Engineer: How does a nanobody grip a surface where greasy side chains lie among acidic and basic ones? The target is a TnsA endonuclease N-terminal domain-containing protein from a Gammaproteobacteria bacterium.

Target sequence: MASKFHQSFFHPNNPKKYVGKGSIKMRSSWETTFAMFCDNDPNVLEWASESIRIPYFNPLTRKKTTYVPDFLVRYKDARGKEVVELVEIKPYKQSVFEGRQNQKQKEVVAVNHAKWKAAQMFCKAKGIQFRVVTEKELYRK

Starting nanobody, numbered sequentially: QVQLVESGGGLVQPGRSLRLSCAASGYDLGFRTKAWYRQAPGKQRELVASISILGSTTYADSVKGRFTISRDNGKNTVYLQMNSLKPEDTAVYYCNVDNEDYWGQGTQVTVSS

Folding the sequences together gives this model.
């Protein structure tokens, strides 16, 4: 109900940079913040939301399933070289194991690490980069 | 080491077709932006067609409807199908990938009676 009727569509100011298909749905304010960065930053040349499906093995369910990372971005780095990068946006606490995590929180981290291992292998095979972006990177600069 | 090898140019009569190929080695073209440029004598190099990291295509107005850019990721190759060729299409055609530093040597296309 709520996500379906709110606001969820992103409308870029620079639609020619967007290379995904269909409407652009945002599932969190963090994703919206990153999409606004892609849309506005002159070093971002092309971007897409939820465009690639990657198979992985879920260690909790013991089943093969798929993972869809948040963004695919082509951009110029600080040296002016073009990079294609697959980006996952995730809270820091869901990306690392810490001593004060209960079992459910540890399971979330374990599933995320399985997804990201599969994504890293996929990106290596395709000659692109993979990066997990947390709130520490998203709002720091 | 990245190599781009263009082929398929030649001399043809107006109204005929040519298919240019650009085969890449040492570099996976899959999630890369691929483009064809052309340069006629005394003119600046101009974009003819491009294909995005996810496969959407863009064409110069002068070739839209006559030229088609495509890719075969299995062969690591990008193509330019050029139909209904005109004398104005005479140029050296260059393959380009993601970065202005990766160019082929060019292939000459001449359209003349």

Analyst: It has to cover nonpolar groups without stranding charges. All structures and binding effects here are computed, not measured.

Engineer: With tyrosine in place of Phe31 in CDR1 and lysine in place of Ser56 in CDR2, does the binder attach better?

Analyst: Yes, it is predicted to, and this mutant becomes the working design. Tyr31 retains phenylalanine's contacts with the target's Ile52, Phe122, Lys126 and Ile128, though not Leu72. Lys56 rests against the target's Val19, which serine only grazed. Either change could be responsible.

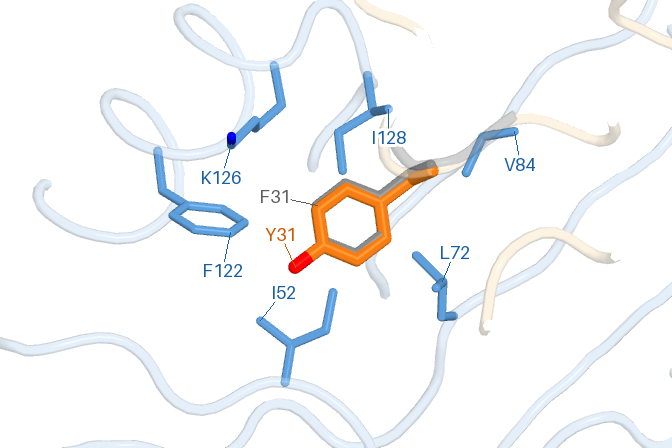
Tyrosine in place of Phe31 near Ile52, Phe122 and Lys126, with the old side chain gray, the new orange and target residues blue. Each close-up shows one of several predicted models, with close polar atoms joined by dashes; the text goes by what most predictions agree on, which may be fewer bonds.

Engineer: Glutamate in place of Gly30: keep, cut, or indifferent?

Analyst: Keep; predicted binding improves. Glycine had no lasting contact, whereas glutamate forms a salt bridge with the target's Lys126, the likely source of the gain.

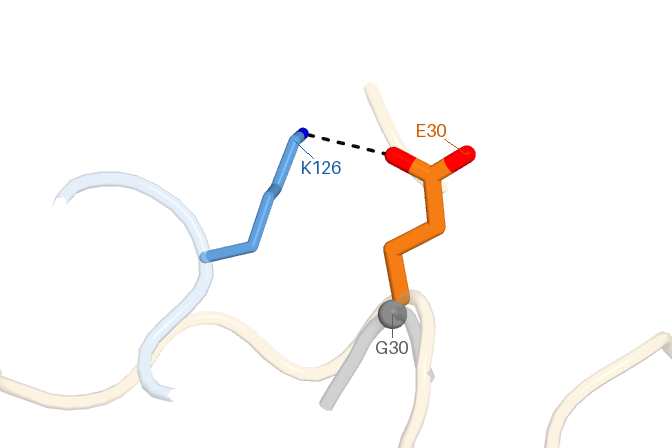
Glutamate in place of Gly30, with the target's Lys126.

Engineer: Weaker or stronger with glutamine in place of Leu54?

Analyst: Weaker in the model, so leucine stays. Glutamine preserves contact with the target's Val19, Ser51 and Leu72, adding Ala48 and a hydrogen bond to Ser51, while the binder's Asn99 loses packing against target Glu82. Burying a polar amide may cost more than that bond repays.

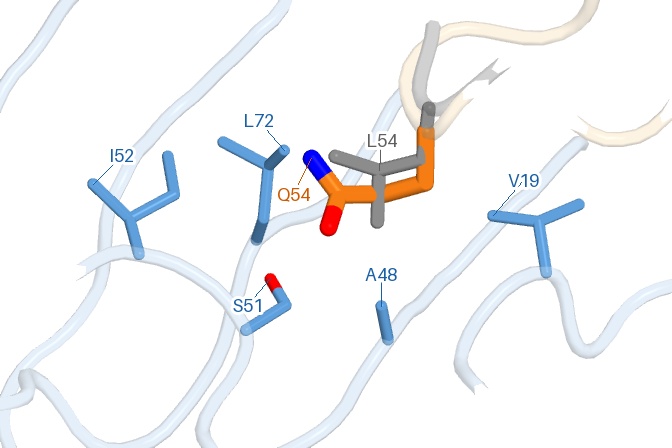
Glutamine in place of Leu54, with the target's Val19, Ser51 and Leu72.

Engineer: Is glutamate in place of Tyr31 tolerated?

Analyst: No, predicted affinity falls sharply, and we keep tyrosine. Its ring lay against the target's Ile52, Phe122, Lys126 and Ile128; the mutant cannot be placed reliably. A carboxylate probably suits this largely nonpolar patch poorly.

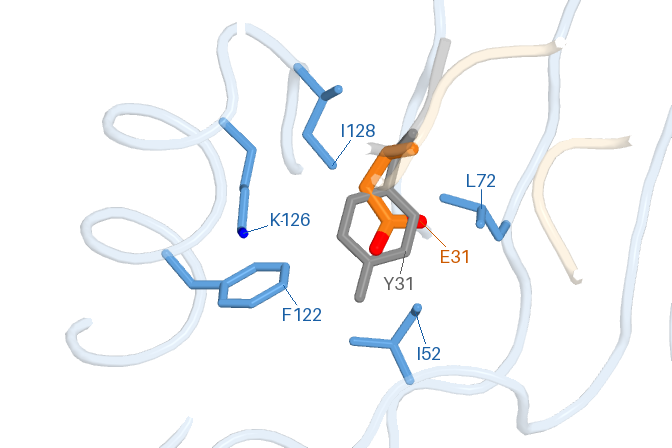
Glutamate in place of Tyr31, with the target's Ile52, Phe122 and Ile128.

Engineer: How is recognition affected by valine in place of Ile53, together with proline in place of Asp98 in CDR3?

Analyst: Predicted recognition suffers, so neither is kept. Valine makes a backbone hydrogen bond to the target's Glu46 but loses isoleucine's packing on Val19, Leu72, Arg74 and Val84. Proline, like aspartate, only brushes target Glu82. The binder's Thr33 gains a hydrogen bond, while its Asp28 and Asn99 lose contacts. Lost packing is a plausible cause, but the changes cannot be separated.

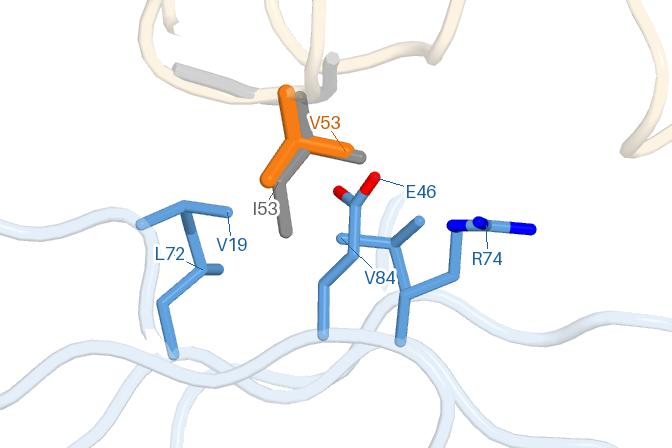
Valine in place of Ile53, with the target's Val19, Glu46 and Leu72.

Engineer: Does histidine in place of Ile53 hurt binding?

Analyst: Yes, badly, by prediction, and it is dropped. Of isoleucine's target partners only Leu72 remains, and the binder's Asn99 loses its hold on target Glu82. A flat, polar ring seems a poor substitute for a branched hydrocarbon.

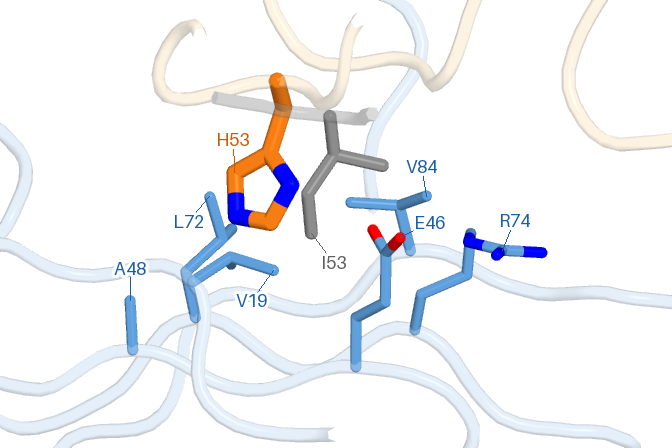
Histidine in place of Ile53, with the target's Val19, Leu72 and Arg74.

Engineer: Does the binder attach better with tyrosine in place of Ile53?

Analyst: No, it is expected to attach far less well, so isoleucine stays. No trustworthy arrangement emerges. The space that isoleucine fills among the target's Val19, Leu72, Arg74 and Val84 may not accommodate a large ring.

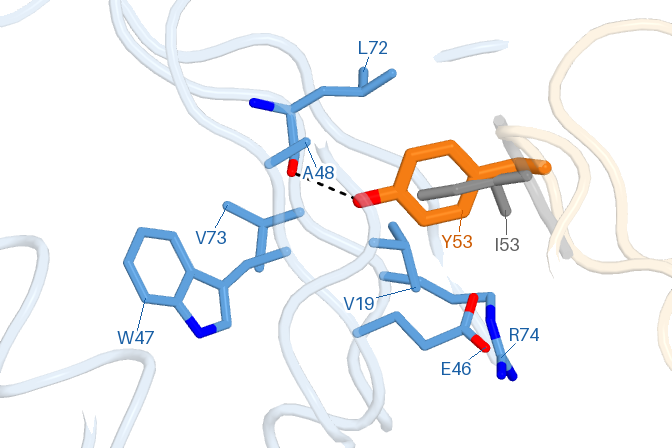
Tyrosine in place of Ile53, with the target's Val19, Leu72 and Arg74.

Engineer: What is your call on tyrosine in place of Thr33?

Analyst: Keep; modelled binding improves, and this is the new working design. Threonine hydrogen-bonded to the target's Arg74, whereas tyrosine packs against it. Aromatic faces pair well with arginine, which may outweigh the binder's Asp98 now sitting near the like-charged target Glu82.

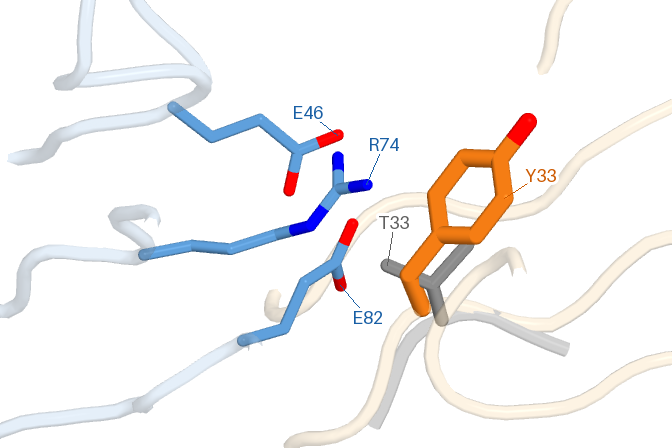
Tyrosine in place of Thr33, with the target's Glu46, Arg74 and Glu82.

Engineer: Weaker or stronger with glutamate in place of Asp101?

Analyst: Neither, as predicted, so aspartate remains. Both acids form a salt bridge with the target's Lys81, whose flexible side chain can presumably meet either length.

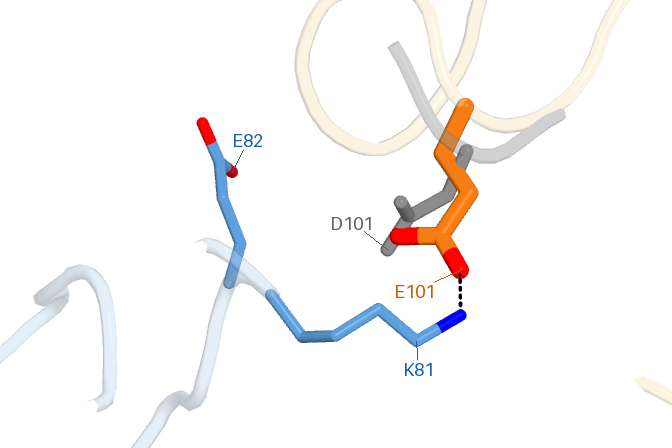
Glutamate in place of Asp101, with the target's Lys81 and Glu82.

Engineer: Is proline in place of Ile53 tolerated?

Analyst: No, computed affinity drops, and proline is discarded. It touches the target's Arg74 and Val84 but loses Val19, Leu72 and the backbone hydrogen bond to Glu46, plausibly because it has no amide hydrogen. The binder shifts: its Tyr31 gains packing and Ser52 a hydrogen bond, but Tyr33, Ser52 and Leu54 lose packing.

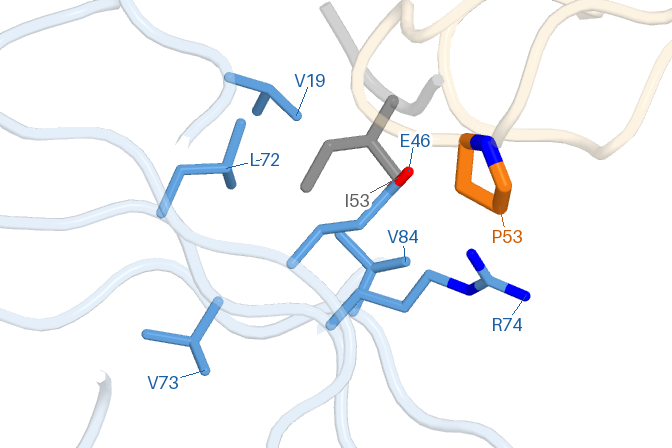
Proline in place of Ile53, with the target's Glu46, Arg74 and Val84.

Engineer: What does tryptophan in place of Asp28 do to recognition?

Analyst: It suffers in the prediction, so Asp28 stays. Aspartate lay against the target's Lys126 and formed a salt bridge with it; tryptophan merely skims Ala125 and Lys126. Giving up both close contact and negative charge probably explains the loss.

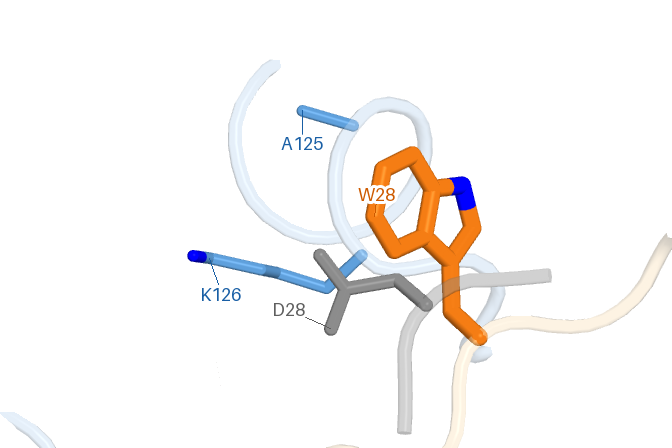
Tryptophan in place of Asp28, with the target's Ala125 and Lys126.

Engineer: Does aspartate in place of Tyr31 hurt?

Analyst: Yes, predicted binding is much worse, and the change is rejected. The ring's contacts with the target's Ile52, Phe122 and Lys126 give way to an uncertain placement. As with glutamate, a nearby lysine apparently cannot compensate for putting charge on nonpolar surface.

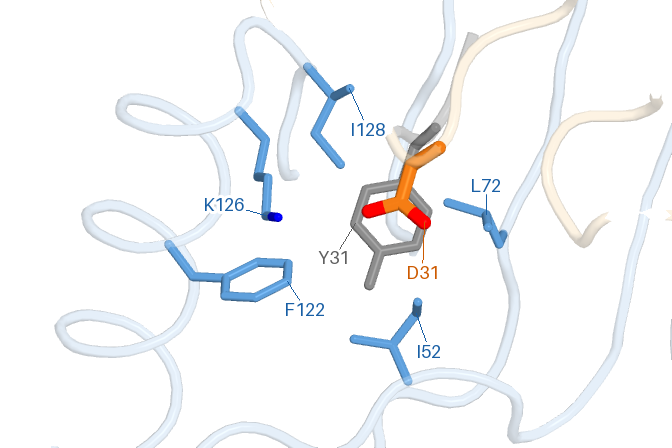
Aspartate in place of Tyr31, with the target's Ile52, Phe122 and Lys126.

Engineer: Is attachment better with glutamate in place of Asp28 and aspartate in place of Glu30?

Analyst: No, it is predicted to be poorer, so neither carries forward. Glu28 still lies against the target's Lys126 but without the salt bridge, while Asp30 maintains its own. This mutant alone cannot show which change matters.

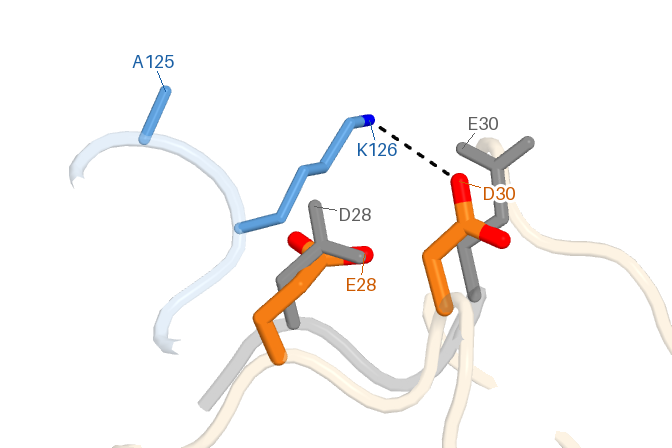
Glutamate in place of Asp28 and aspartate in place of Glu30, with the target's Lys126.

Engineer: Keep or cut arginine in place of both Tyr31 and Ile53?

Analyst: Cut; modelled binding worsens greatly, with no dependable pose. Both original residues covered hydrophobic surface, and the arginines would bring positive charge near the target's Lys126 and Arg74. Either could be to blame.

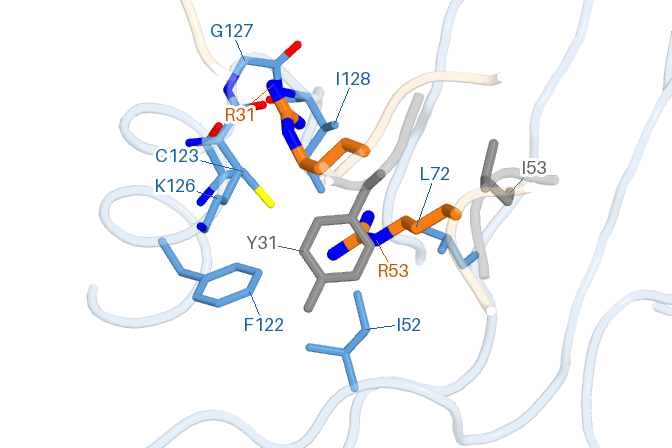
Arginine in place of Tyr31 and Ile53, laid onto the earlier design's pose, with the target's Ile52, Leu72 and Phe122.

Engineer: Weaker or stronger with phenylalanine in place of Tyr33?

Analyst: Neither, by prediction, so tyrosine stays. Both rest on the target's Arg74, suggesting that the ring matters and the hydroxyl adds little.

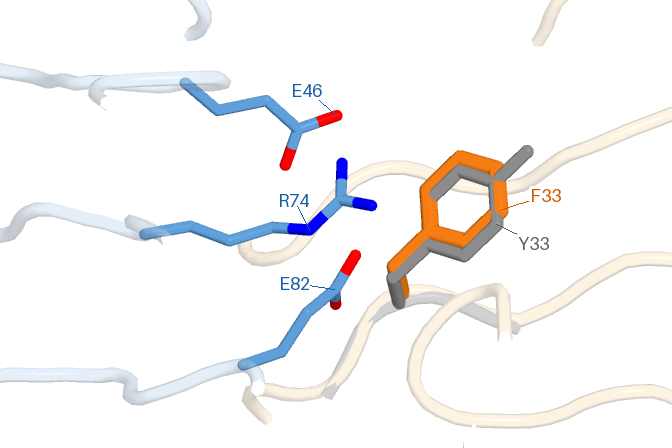
Phenylalanine in place of Tyr33, with the target's Arg74.

Engineer: Is glutamate in place of Asp28 tolerated on its own?

Analyst: Yes, with predicted affinity about unchanged, though the working design retains aspartate. Packing on the target's Lys126 survives without the salt bridge, and the binder's Asp98 gains contact with target Glu82. That bridge thus seems dispensable, and the earlier paired loss points to aspartate at position 30, alone or in combination.

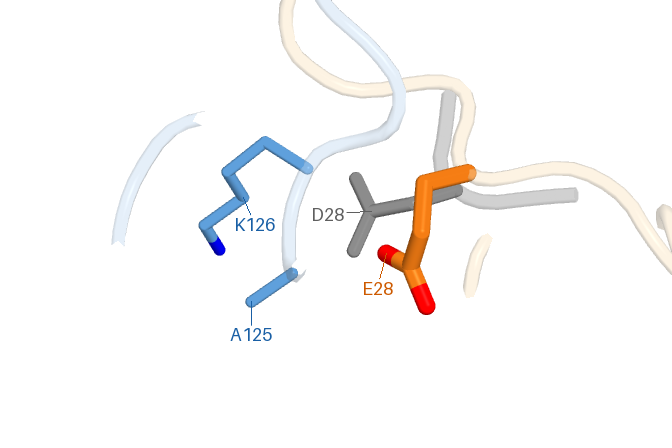
Glutamate in place of Asp28, with the target's Ala125 and Lys126.

Engineer: How does serine in place of Asn99 affect recognition?

Analyst: Predicted recognition improves, and serine is kept. Asparagine only grazed the target's Arg74, Lys76 and Glu82. Serine hydrogen-bonds to Arg74 and Glu82 and nestles against the latter. The binder's Asp98 also packs against that glutamate, and its Asp101 bonds to the glutamate's backbone. The smaller side chain may let CDR3 settle closer.

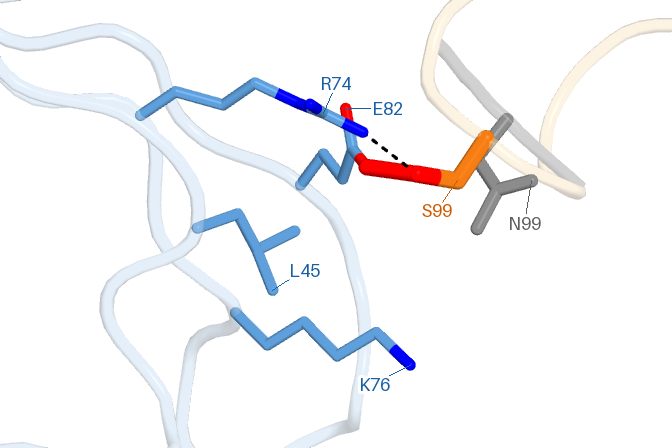
Serine in place of Asn99, with the target's Arg74, Lys76 and Glu82.

Engineer: Which design comes out best overall?

Analyst: That last mutant, carrying Glu30, Tyr31, Tyr33, Lys56 and Ser99. It is predicted to bind far better than the start, with a confidently modelled interface.

Final sequence: QVQLVESGGGLVQPGRSLRLSCAASGYDLEYRYKAWYRQAPGKQRELVASISILGKTTYADSVKGRFTISRDNGKNTVYLQMNSLKPEDTAVYYCNVDSEDYWGQGTQVTVSS

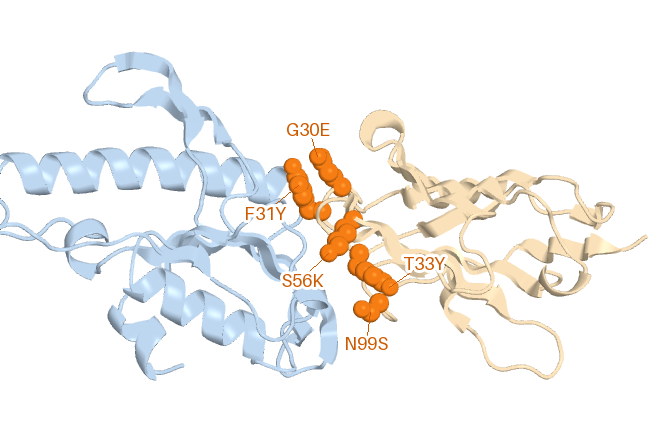
The final complex, with the target pale blue, the binder pale orange and side chains that differ from the start as orange spheres.

Engineer: So what does this target want from a binder?

Analyst: The predictions favor a hydrophobic center: an aromatic ring at binder position 31 against the target's Ile52 and Phe122, and isoleucine at 53 and leucine at 54 over its Val19 and Leu72. Around that, they favor acids at 28 and 30 beside the target's Lys126, preferably glutamate at 30, an aromatic ring at 33 on its Arg74, and serine at 99 linking its Arg74 and Glu82. They argue against acids at 31, rings or proline at 53, glutamine at 54 and tryptophan at 28.